The surface to be covered lies on a response regulatory domain-containing protein from Methylophilus. It comprises one face of a helix, where acidic and aliphatic side chains mingle, and a neighboring loop that leads into another helix. Our binder is a nanobody, with three variable loops called CDR1, CDR2 and CDR3.

Target sequence: MNILIVEDDLDTREILSELLELQGHAIVTASEAHHALDILRQPSAIDLLITDVSLPGMSGIELAKISKTIQPAIGIMVCSGYGEQHCEALPFSVEWSQKPLEMDAFMAAIERFSGTRQ

Starting nanobody: QVQLQESGGGLVQAGGSLRLSCAASGSDFIIFSMGWYRQAPGKEREQVAGIRRNGRTNYADSVKGRFTISRDNDTVYLQMNSLKPEDTAVYYCAARAIYRGEYIYADQYWGQGTQVTVSS

A model of the two together, with the target as the first chain:
């Protein structure tokens, strides 16, 4: 899959990128929402957006909504931490991942987007 | 648990060279980045050099052009050339790693340190 990771912490961004590359995915990263939107406006299809709820300037939920308008087939995963409010119902499916992210659960959630369920 | 084993420290004349090595061991770990830190007496520990799994490197300004970090799987090396007395310190190997089957949270692991002494 072509996966866009939006994460403002450099170490977390690099760790998630390396984990998913080890599983055979192609990874593009952004440190904030505007860079992510610039990437989404390029011709290359993104299969999955992985974003935190809390981003500088724009929530990950807002980013997900805009991403769906730019690339309607994009899968959405939102990572939420302790104390973050659950979001309202959305007009599209979202895979929710609770922080701290567990390795096996996170990888299983990623496999749900790969187009083959085994 | 990740264990880091350093070697290669010692006493050297100014202008000389040393090569440090550090092997990381531990079942079921993914090691992302490795590097070298140093601590001189009365000073805070500082990063000297780092290297990521993709080969990207970074260096402290004080060692650029003199030190070279390299990596072979889970073993990291530091080639130290044109050594100066101010390079005298305990050098620590460091790694960021995740234990498989646990949270995606990289901890920093440290070696016990190896003394490098540069005499004038």
């Amino acid at each position: 899959m072509n996966i866009l990771i939006v994460e403002d912490d450099l170490d977390t961004r690099e760790i998630l990128s390396e984990l998913l590359e080890l599983q055979g995915h192609a990874i593009v990263t952004a440190s904030e929402a505007h860079h992510a939107l610039d990437i989404l406006r390029q011709p290359s299809a993104i299969d999955l957006l992985i974003t935190d709820v809390s981003l500088p300037g724009m929530s990950g939920i807002e980013l997900a909504k805009i991403s769906k308008t730019i690339q309607p087939a994009i899968g959405i995963m939102v990572c939420s931490g302790y104390g973050e409010q659950h979001c309202e119902a959305l007009p599209f499916s979202v895979e929710w991942s609770q922080k701290p992210l567990e390795m096996d659960a996170f990888m299983a959630a990623i496999e749900r987007f790969s187009g083959t369920r085994q | 648990q990740v264990q880091l084993q350093e070697s290669g420290g010692g006493l050297v004349q100014a202008g000389g060279s040393l090569r440090l090595s550090c092997a990381a061991s531990g079942s079921d770990f993914i090691i992302f980045s490795m590097g070298w830190y140093r601590q001189a007496p009365g000073k805070e520990r500082e990063q000297v050099a780092g290297i990521r799994r993709n080969g990207r490197t970074n260096y402290a300004d004080s060692v650029k052009g003199r030190f070279t970090i390299s990596r072979d799987n889970d073993t990291v090396y530091l080639q130290m050339n044109s050594l100066k007395p101010e390079d005298t310190a305990v050098y620590y190997c460091a790694a960021r790693a995740i234990y498989r089957g646990e949270y995606i949270y990289a901890d920093q692991y440290w070696g016990q340190g190896t003394q490098v002494t540069v005499s004038s």

All structures and binding effects here are model predictions, and experiments might show something different. Residues are numbered sequentially along each chain, without an antibody numbering scheme. Each step mutates the template, meaning the best design so far.

We begin with Asn54 to Ser in the binder's CDR2. The starting design has no reliable docked position, so Asn54 has no known partners. Predicted affinity stays about level. The variant is no easier to place, and the shorter polar side chain is not kept.

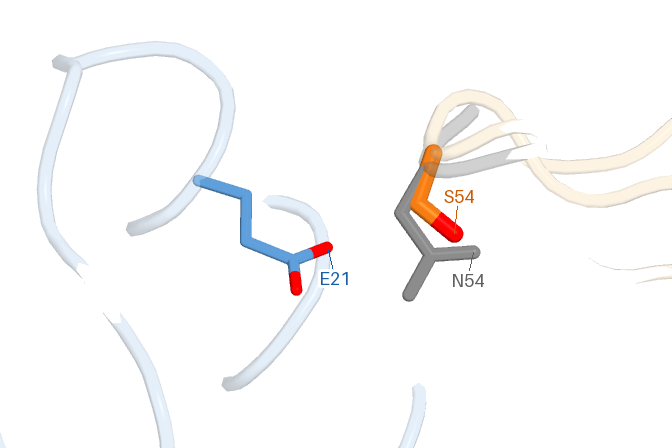
Asn54 to Ser near target Glu21, with the old binder laid onto the new pose, the old side chain gray, the new one orange and target residues blue. Throughout, dashed lines are the polar contacts of just the one model drawn; a bond that most other predictions lack is treated as absent in the text.

Next comes Ser33 to Thr in CDR1, again with no contacts to start from. The computed verdict is neutral. Threonine keeps the hydroxyl and adds a methyl group, but the binder's position remains unsettled and the template stands.

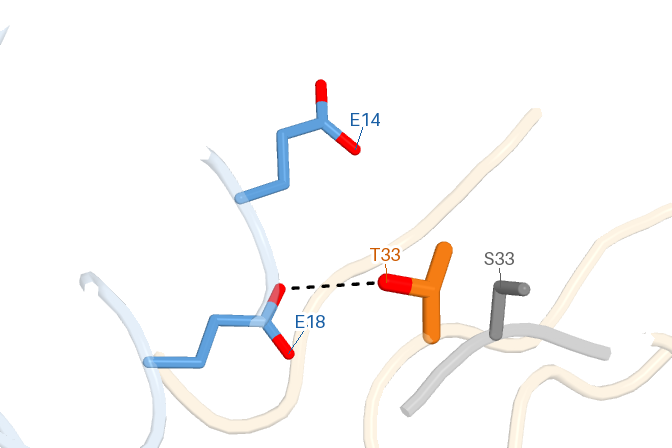
Ser33 to Thr, with target Glu14 and Glu18.

Arg96 to Val changes a CDR3 residue whose partners are likewise undefined. Versus the template, the variant is predicted to bind worse and is dropped. Neither design docks convincingly, so contacts cannot explain this, although giving up a positive charge is plausibly costly against an acidic surface.

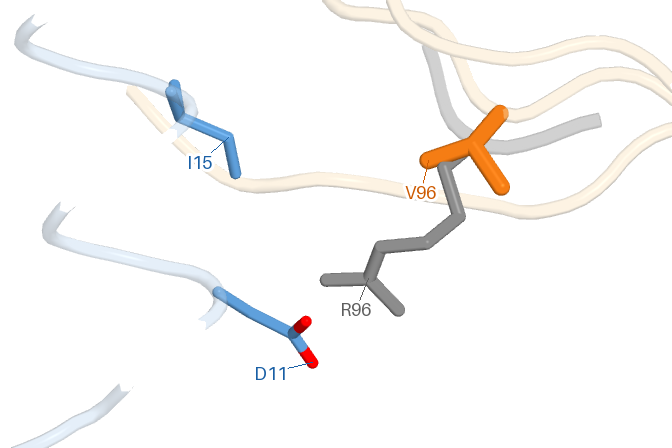
Arg96 to Val, with target Asp11 and Ile15.

Now take Phe32 to Met in CDR1 with Ile104 to Val in CDR3, two hydrophobic residues still without assigned contacts. The variant is expected to bind about equally well, so it is not adopted. It does, however, take up a definite position. Met32 lies against target Glu18 and Leu19. Val104 nestles among target Leu19, Leu101, Met103 and Phe106, with a main-chain hydrogen bond to that Leu101.

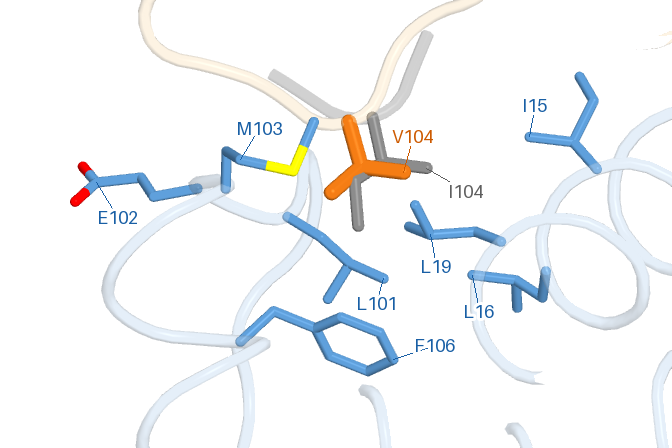
Ile104 to Val, with target Ile15, Leu16, Leu19, Leu101, Glu102, Met103 and Phe106.

The following step pairs Phe32 to Leu with Glu102 to Asp in CDR3, still on the unplaced starting design. The predicted effect is to strengthen binding, and this becomes the template. Leu32 rests on target Glu18, while the main chain of Asp102 hydrogen-bonds to that of target Met103. Leucine may fit against the helix more easily than an aromatic ring, but we cannot divide the credit between the mutations.

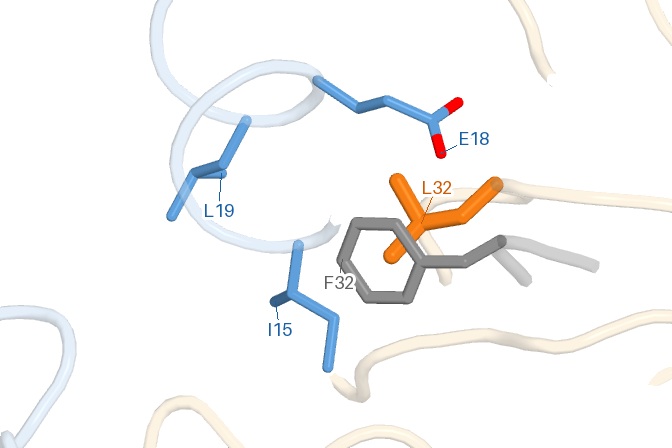
Phe32 to Leu, with target Ile15, Glu18 and Leu19.

Ser33 to Thr returns, accompanied by Arg53 to Lys in CDR2. Ser33 only grazes target Glu18, and Arg53 brushes target Glu18 and Leu22. With both mutations, binding is predicted to be better, and both are kept. Thr33 hydrogen-bonds to Glu18 through backbone and side chain, Lys53 lies against Leu22, and the binder's Arg52 gains a salt bridge to Glu18. The pair seems to seat the binder more snugly around this glutamate. Thr33 made no difference alone, so it may need Lys53 or the newer template, or Lys53 may supply the gain.

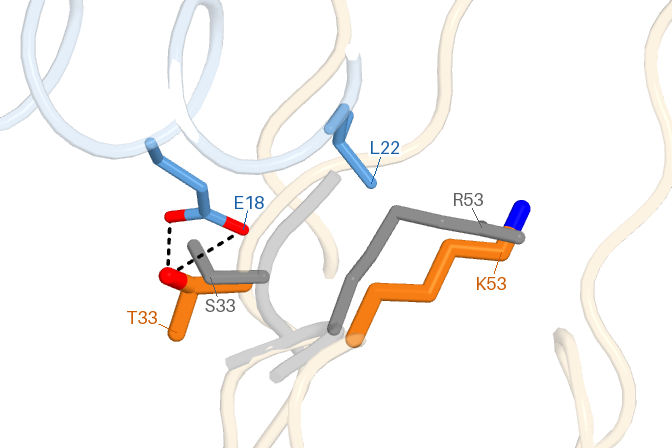
Arg53 to Lys and Ser33 to Thr, with target Glu18 and Leu22 and the old binder laid onto the new pose.

Consider Asp102 to Gly, at a binder residue whose only contact is its main-chain bond to target Met103. Predicted affinity rises, and the glycine joins the template. The bond survives and the binder's Tyr103 now leans on target Leu101, although Arg52 loses its salt bridge to target Glu18. A main-chain bond needs no side chain, and glycine's flexibility may let CDR3 settle more comfortably. Shedding a negative charge may also help.

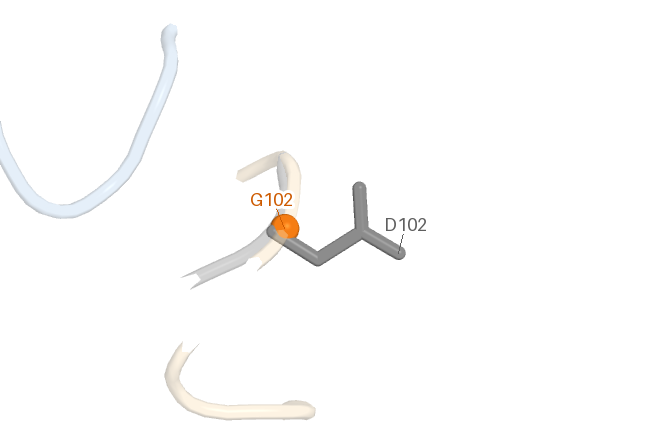
Asp102 to Gly, with no target residue close enough to be drawn.

Four mutations now arrive together: Asn54 to Ser, Ile98 to Val, Gly101 to Thr and Ala106 to Gly, the latter three in CDR3. In the template, Asn54 hydrogen-bonds to target Glu21, Ile98 presses on target Met103, Gly101 has no lasting contact, and Ala106 sits against target Ile15. The modelled verdict is a gain, and all four are carried forward.

Ser54 keeps the hydrogen bond and also nestles against Glu21. Val98 shifts onto Ile15, which Gly106 now only skims, and Thr101 grazes target Met103. The binder's Arg52 gains a hydrogen bond to target Ser17, and its Gly102 and Ile104 both reach target Glu102. Meanwhile its Ile30 leaves target Met103 and its Tyr103 leaves target Leu101. This looks like a general resettling, for which no single mutation can be credited.

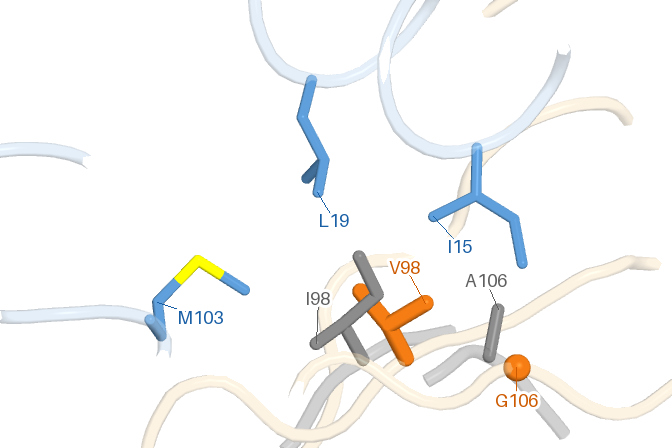
Ile98 to Val and Ala106 to Gly, with target Ile15, Leu19 and Met103.

Asp107 to Tyr alters a CDR3 position that makes no steady contact. The variant is predicted to bind better than the template and replaces it. Tyr107 has no steady partner either, though Lys53 gains a backbone hydrogen bond to target Glu18. Local contacts do not explain the gain. Removing a negative charge may reduce repulsion from the acidic target, or the tyrosine may influence the loop's shape.

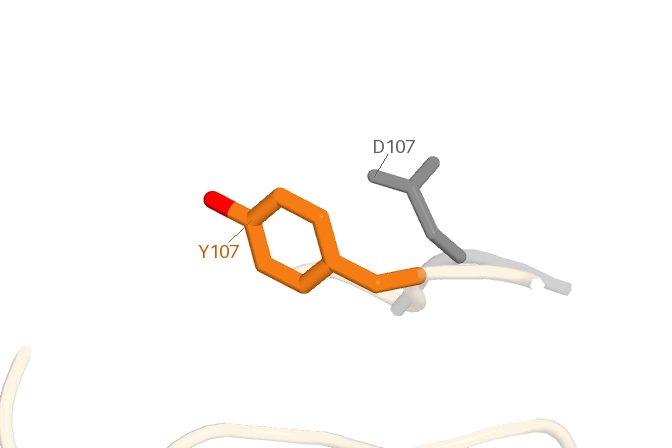
Asp107 to Tyr, with no target residue close enough to be drawn.

The next step combines Arg52 to Tyr, Arg100 to Asn, Thr101 to Ile and Tyr103 to Met. By now Arg52 forms salt bridges with target Glu14, Glu18 and Glu21, lies along Glu18 and hydrogen-bonds to target Ser17. In CDR3, Arg100 skims target Met103, Thr101 skims target Met103 and Asp104, and Tyr103 rests on target Pro100 and Glu102. The variant is expected to bind far worse and is discarded. It can no longer be placed with confidence. Losing Arg52 is a natural suspect, since tyrosine cannot form salt bridges, but the other three mutations may share the blame.

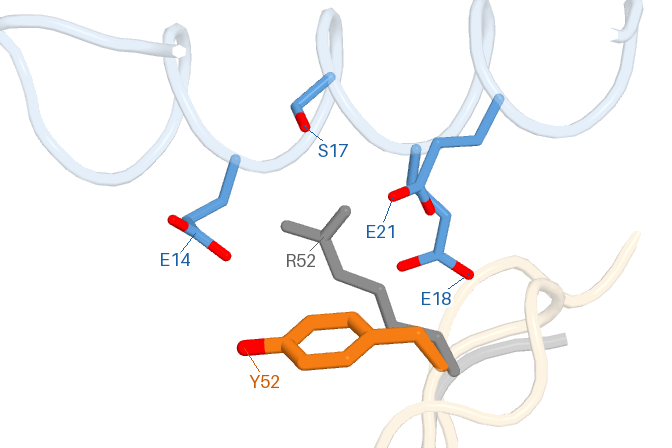
Arg52 to Tyr, with target Glu14, Ser17, Glu18 and Glu21 and the variant laid onto the earlier design's pose.

Thr33 to Ser with Lys53 to Arg restores two original residues. Thr33 holds target Glu18 by backbone and side-chain hydrogen bonds, while Lys53 has a backbone bond to Glu18 and rests on target Leu22. The computed effect is to weaken binding, so the template stays. Ser33 retains only its backbone bond, and Arg53 only the contact with Leu22. The looser grip on Glu18 probably matters, and threonine's methyl group may help aim its hydroxyl.

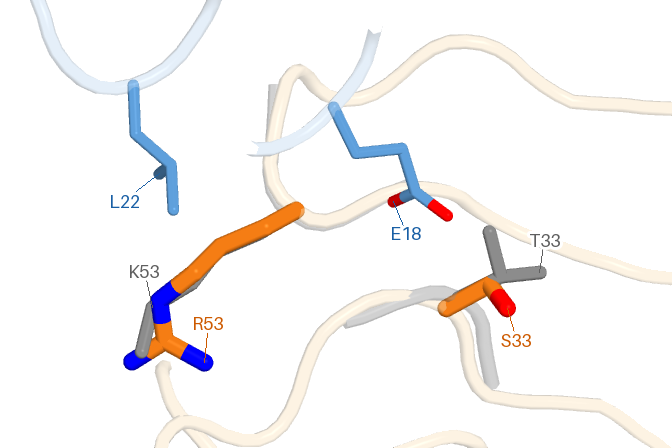
Lys53 to Arg and Thr33 to Ser, with target Glu18 and Leu22.

Gly102 to Leu adds a side chain where the binder bonds to target Met103 through the main chain. Binding is predicted to be poorer, and glycine is retained. Leu102 makes the same bond and nothing more, so the contacts offer no explanation. Since glycine outdoes both charged aspartate and uncharged leucine, small size or backbone freedom is the likelier advantage.

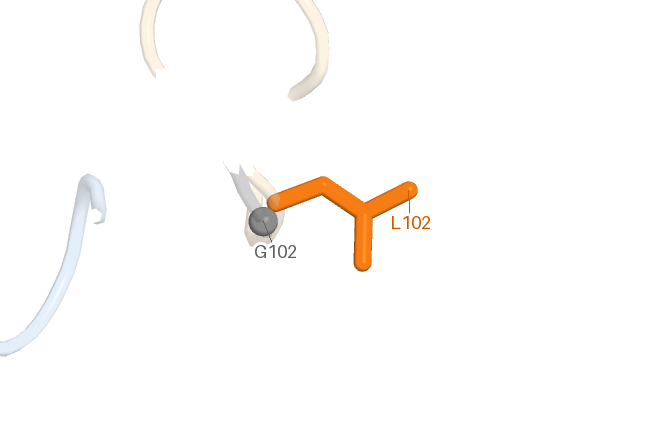
Gly102 to Leu, with no target residue close enough to be drawn.

Turn to Ile104 to Pro. The isoleucine sits among target Leu16, Leu19, Leu101, Glu102, Met103 and Phe106, and its main chain hydrogen-bonds to that of Leu101. Predicted affinity falls steeply, and the mutation is rejected. Pro104 only brushes target Ile15, Leu19, Leu101 and Met103, and the bond is gone. Proline has no amide hydrogen to donate, restricts the backbone and reaches less far, all of which probably contribute. Closer packing of the binder's Val98 on target Ile15 and its Tyr103 on target Leu101 does not compensate.

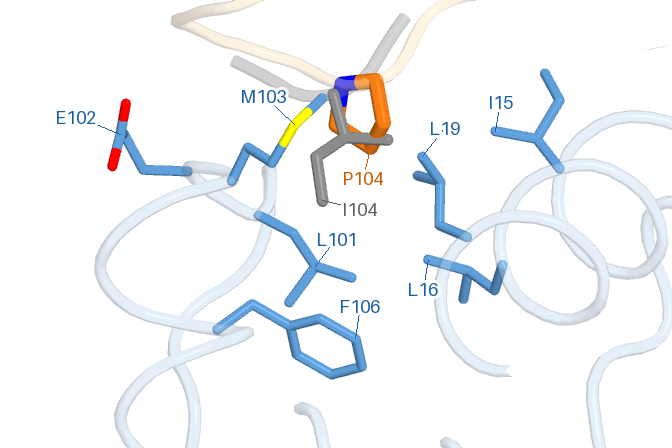
Ile104 to Pro, with target Ile15, Leu16, Leu19, Leu101, Glu102, Met103 and Phe106.

Arg52 to Gly removes the side chain that engages target Glu14, Ser17, Glu18 and Glu21. The computed verdict is a loss, and the template is unchanged. Gly52 makes only faint contact with Glu18, while the binder's Arg96 picks up a salt bridge to Glu14. This single mutation isolates the value of Arg52, most likely its positive charge amid the glutamates.

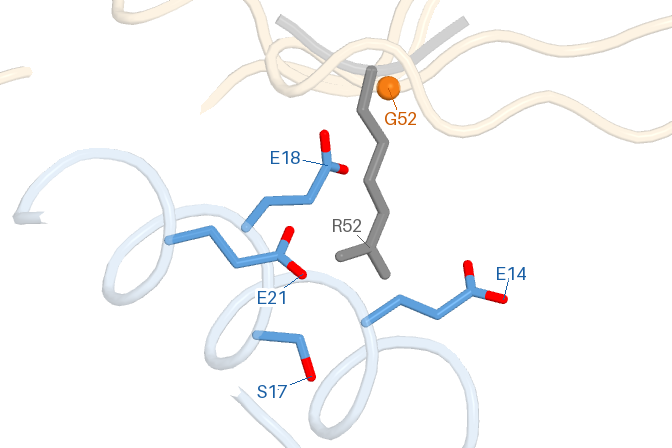
Arg52 to Gly, with target Glu14, Ser17, Glu18 and Glu21.

Val98 to Thr and Arg100 to Ser both lie in CDR3. Val98 lightly touches target Ile15, Leu19 and Met103, and Arg100 just reaches that methionine. Versus the template, the pair is predicted to bind worse and is set aside. Thr98 loses touch with Ile15 but still grazes the other two, and Ser100 still skims Met103. Such small contact changes explain little. A hydroxyl in greasy surroundings or the lost positive charge could be responsible.

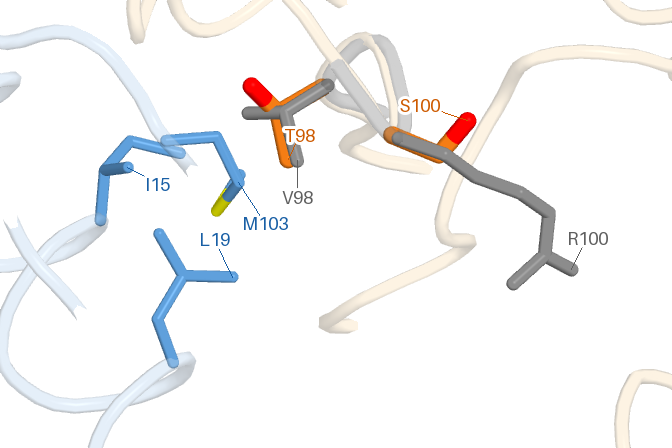
Val98 to Thr and Arg100 to Ser, with target Ile15, Leu19 and Met103.

Now combine Arg52 to Trp with Tyr99 to Arg in CDR3. Arg52 has its network with target Ser17 and the three glutamates, whereas Tyr99 merely brushes target Met103. The variant is expected to bind worse and is not kept. Trp52 lies against Glu18 without any salt bridge, and Arg99 only brushes Met103. Thr33 also loses its backbone bond to Glu18, and Ser54 its bond to Glu21. Although two residues change, the result suggests that bulk cannot replace a well-placed charge.

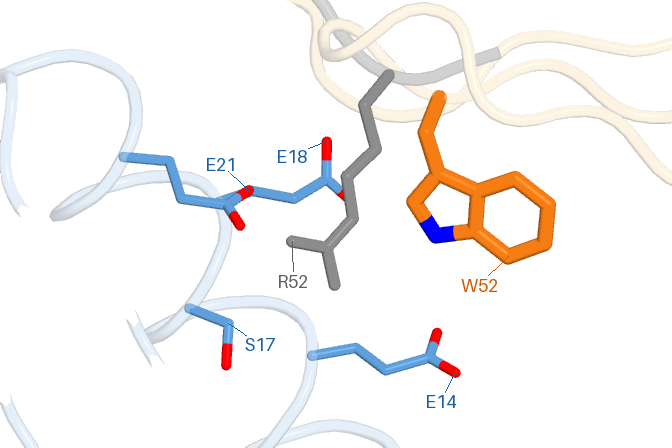
Arg52 to Trp, with target Glu14, Ser17, Glu18 and Glu21.

The best design overall is the template reached with Asp107 to Tyr. It also carries Leu32, Thr33, Lys53, Ser54, Val98, Thr101, Gly102 and Gly106. It is predicted to bind far better than the starting nanobody, with a confidently modelled interface.

Final nanobody: QVQLQESGGGLVQAGGSLRLSCAASGSDFIILTMGWYRQAPGKEREQVAGIRKSGRTNYADSVKGRFTISRDNDTVYLQMNSLKPEDTAVYYCAARAVYRTGYIYGYQYWGQGTQVTVSS

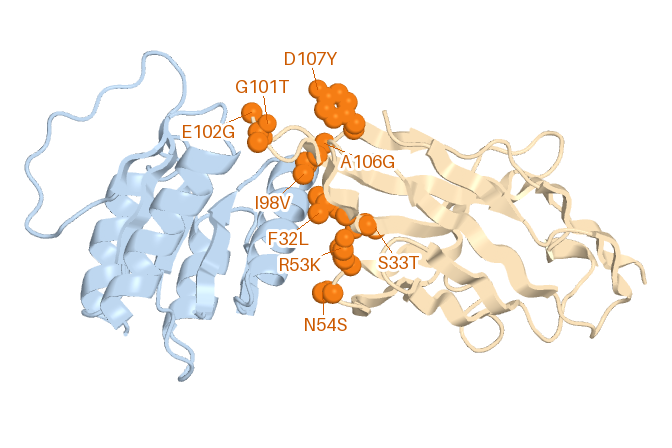
The whole final complex, with the target pale blue, the binder pale orange and side chains that differ from the start as orange spheres.

What, then, does this target want? Along its acidic helix, the predictions favor positive charges and hydrogen-bond donors. Arg52 bridges target Glu14, Glu18 and Glu21, and Arg96 pairs with target Asp11 while resting on target Ile15. Around them, Thr33 and Lys53 hold target Glu18, Ser54 bonds to target Glu21, and aliphatic Leu32 covers target Ile15 and Glu18.

At the hydrophobic patch formed by target Leu16, Leu19, Leu101, Met103 and Phe106, the predictions favor a branched aliphatic residue at binder position 104, with its main chain free to bond to target Leu101. Beside it, a glycine at binder position 102 bonds to the target's Met103 backbone, and the binder's Tyr103 covers target Pro100 and Glu102. The choices the predictions disfavor are uncharged replacements for Arg52 or Arg96, proline at binder position 104, aspartate or leucine at 102, and aspartate at 107.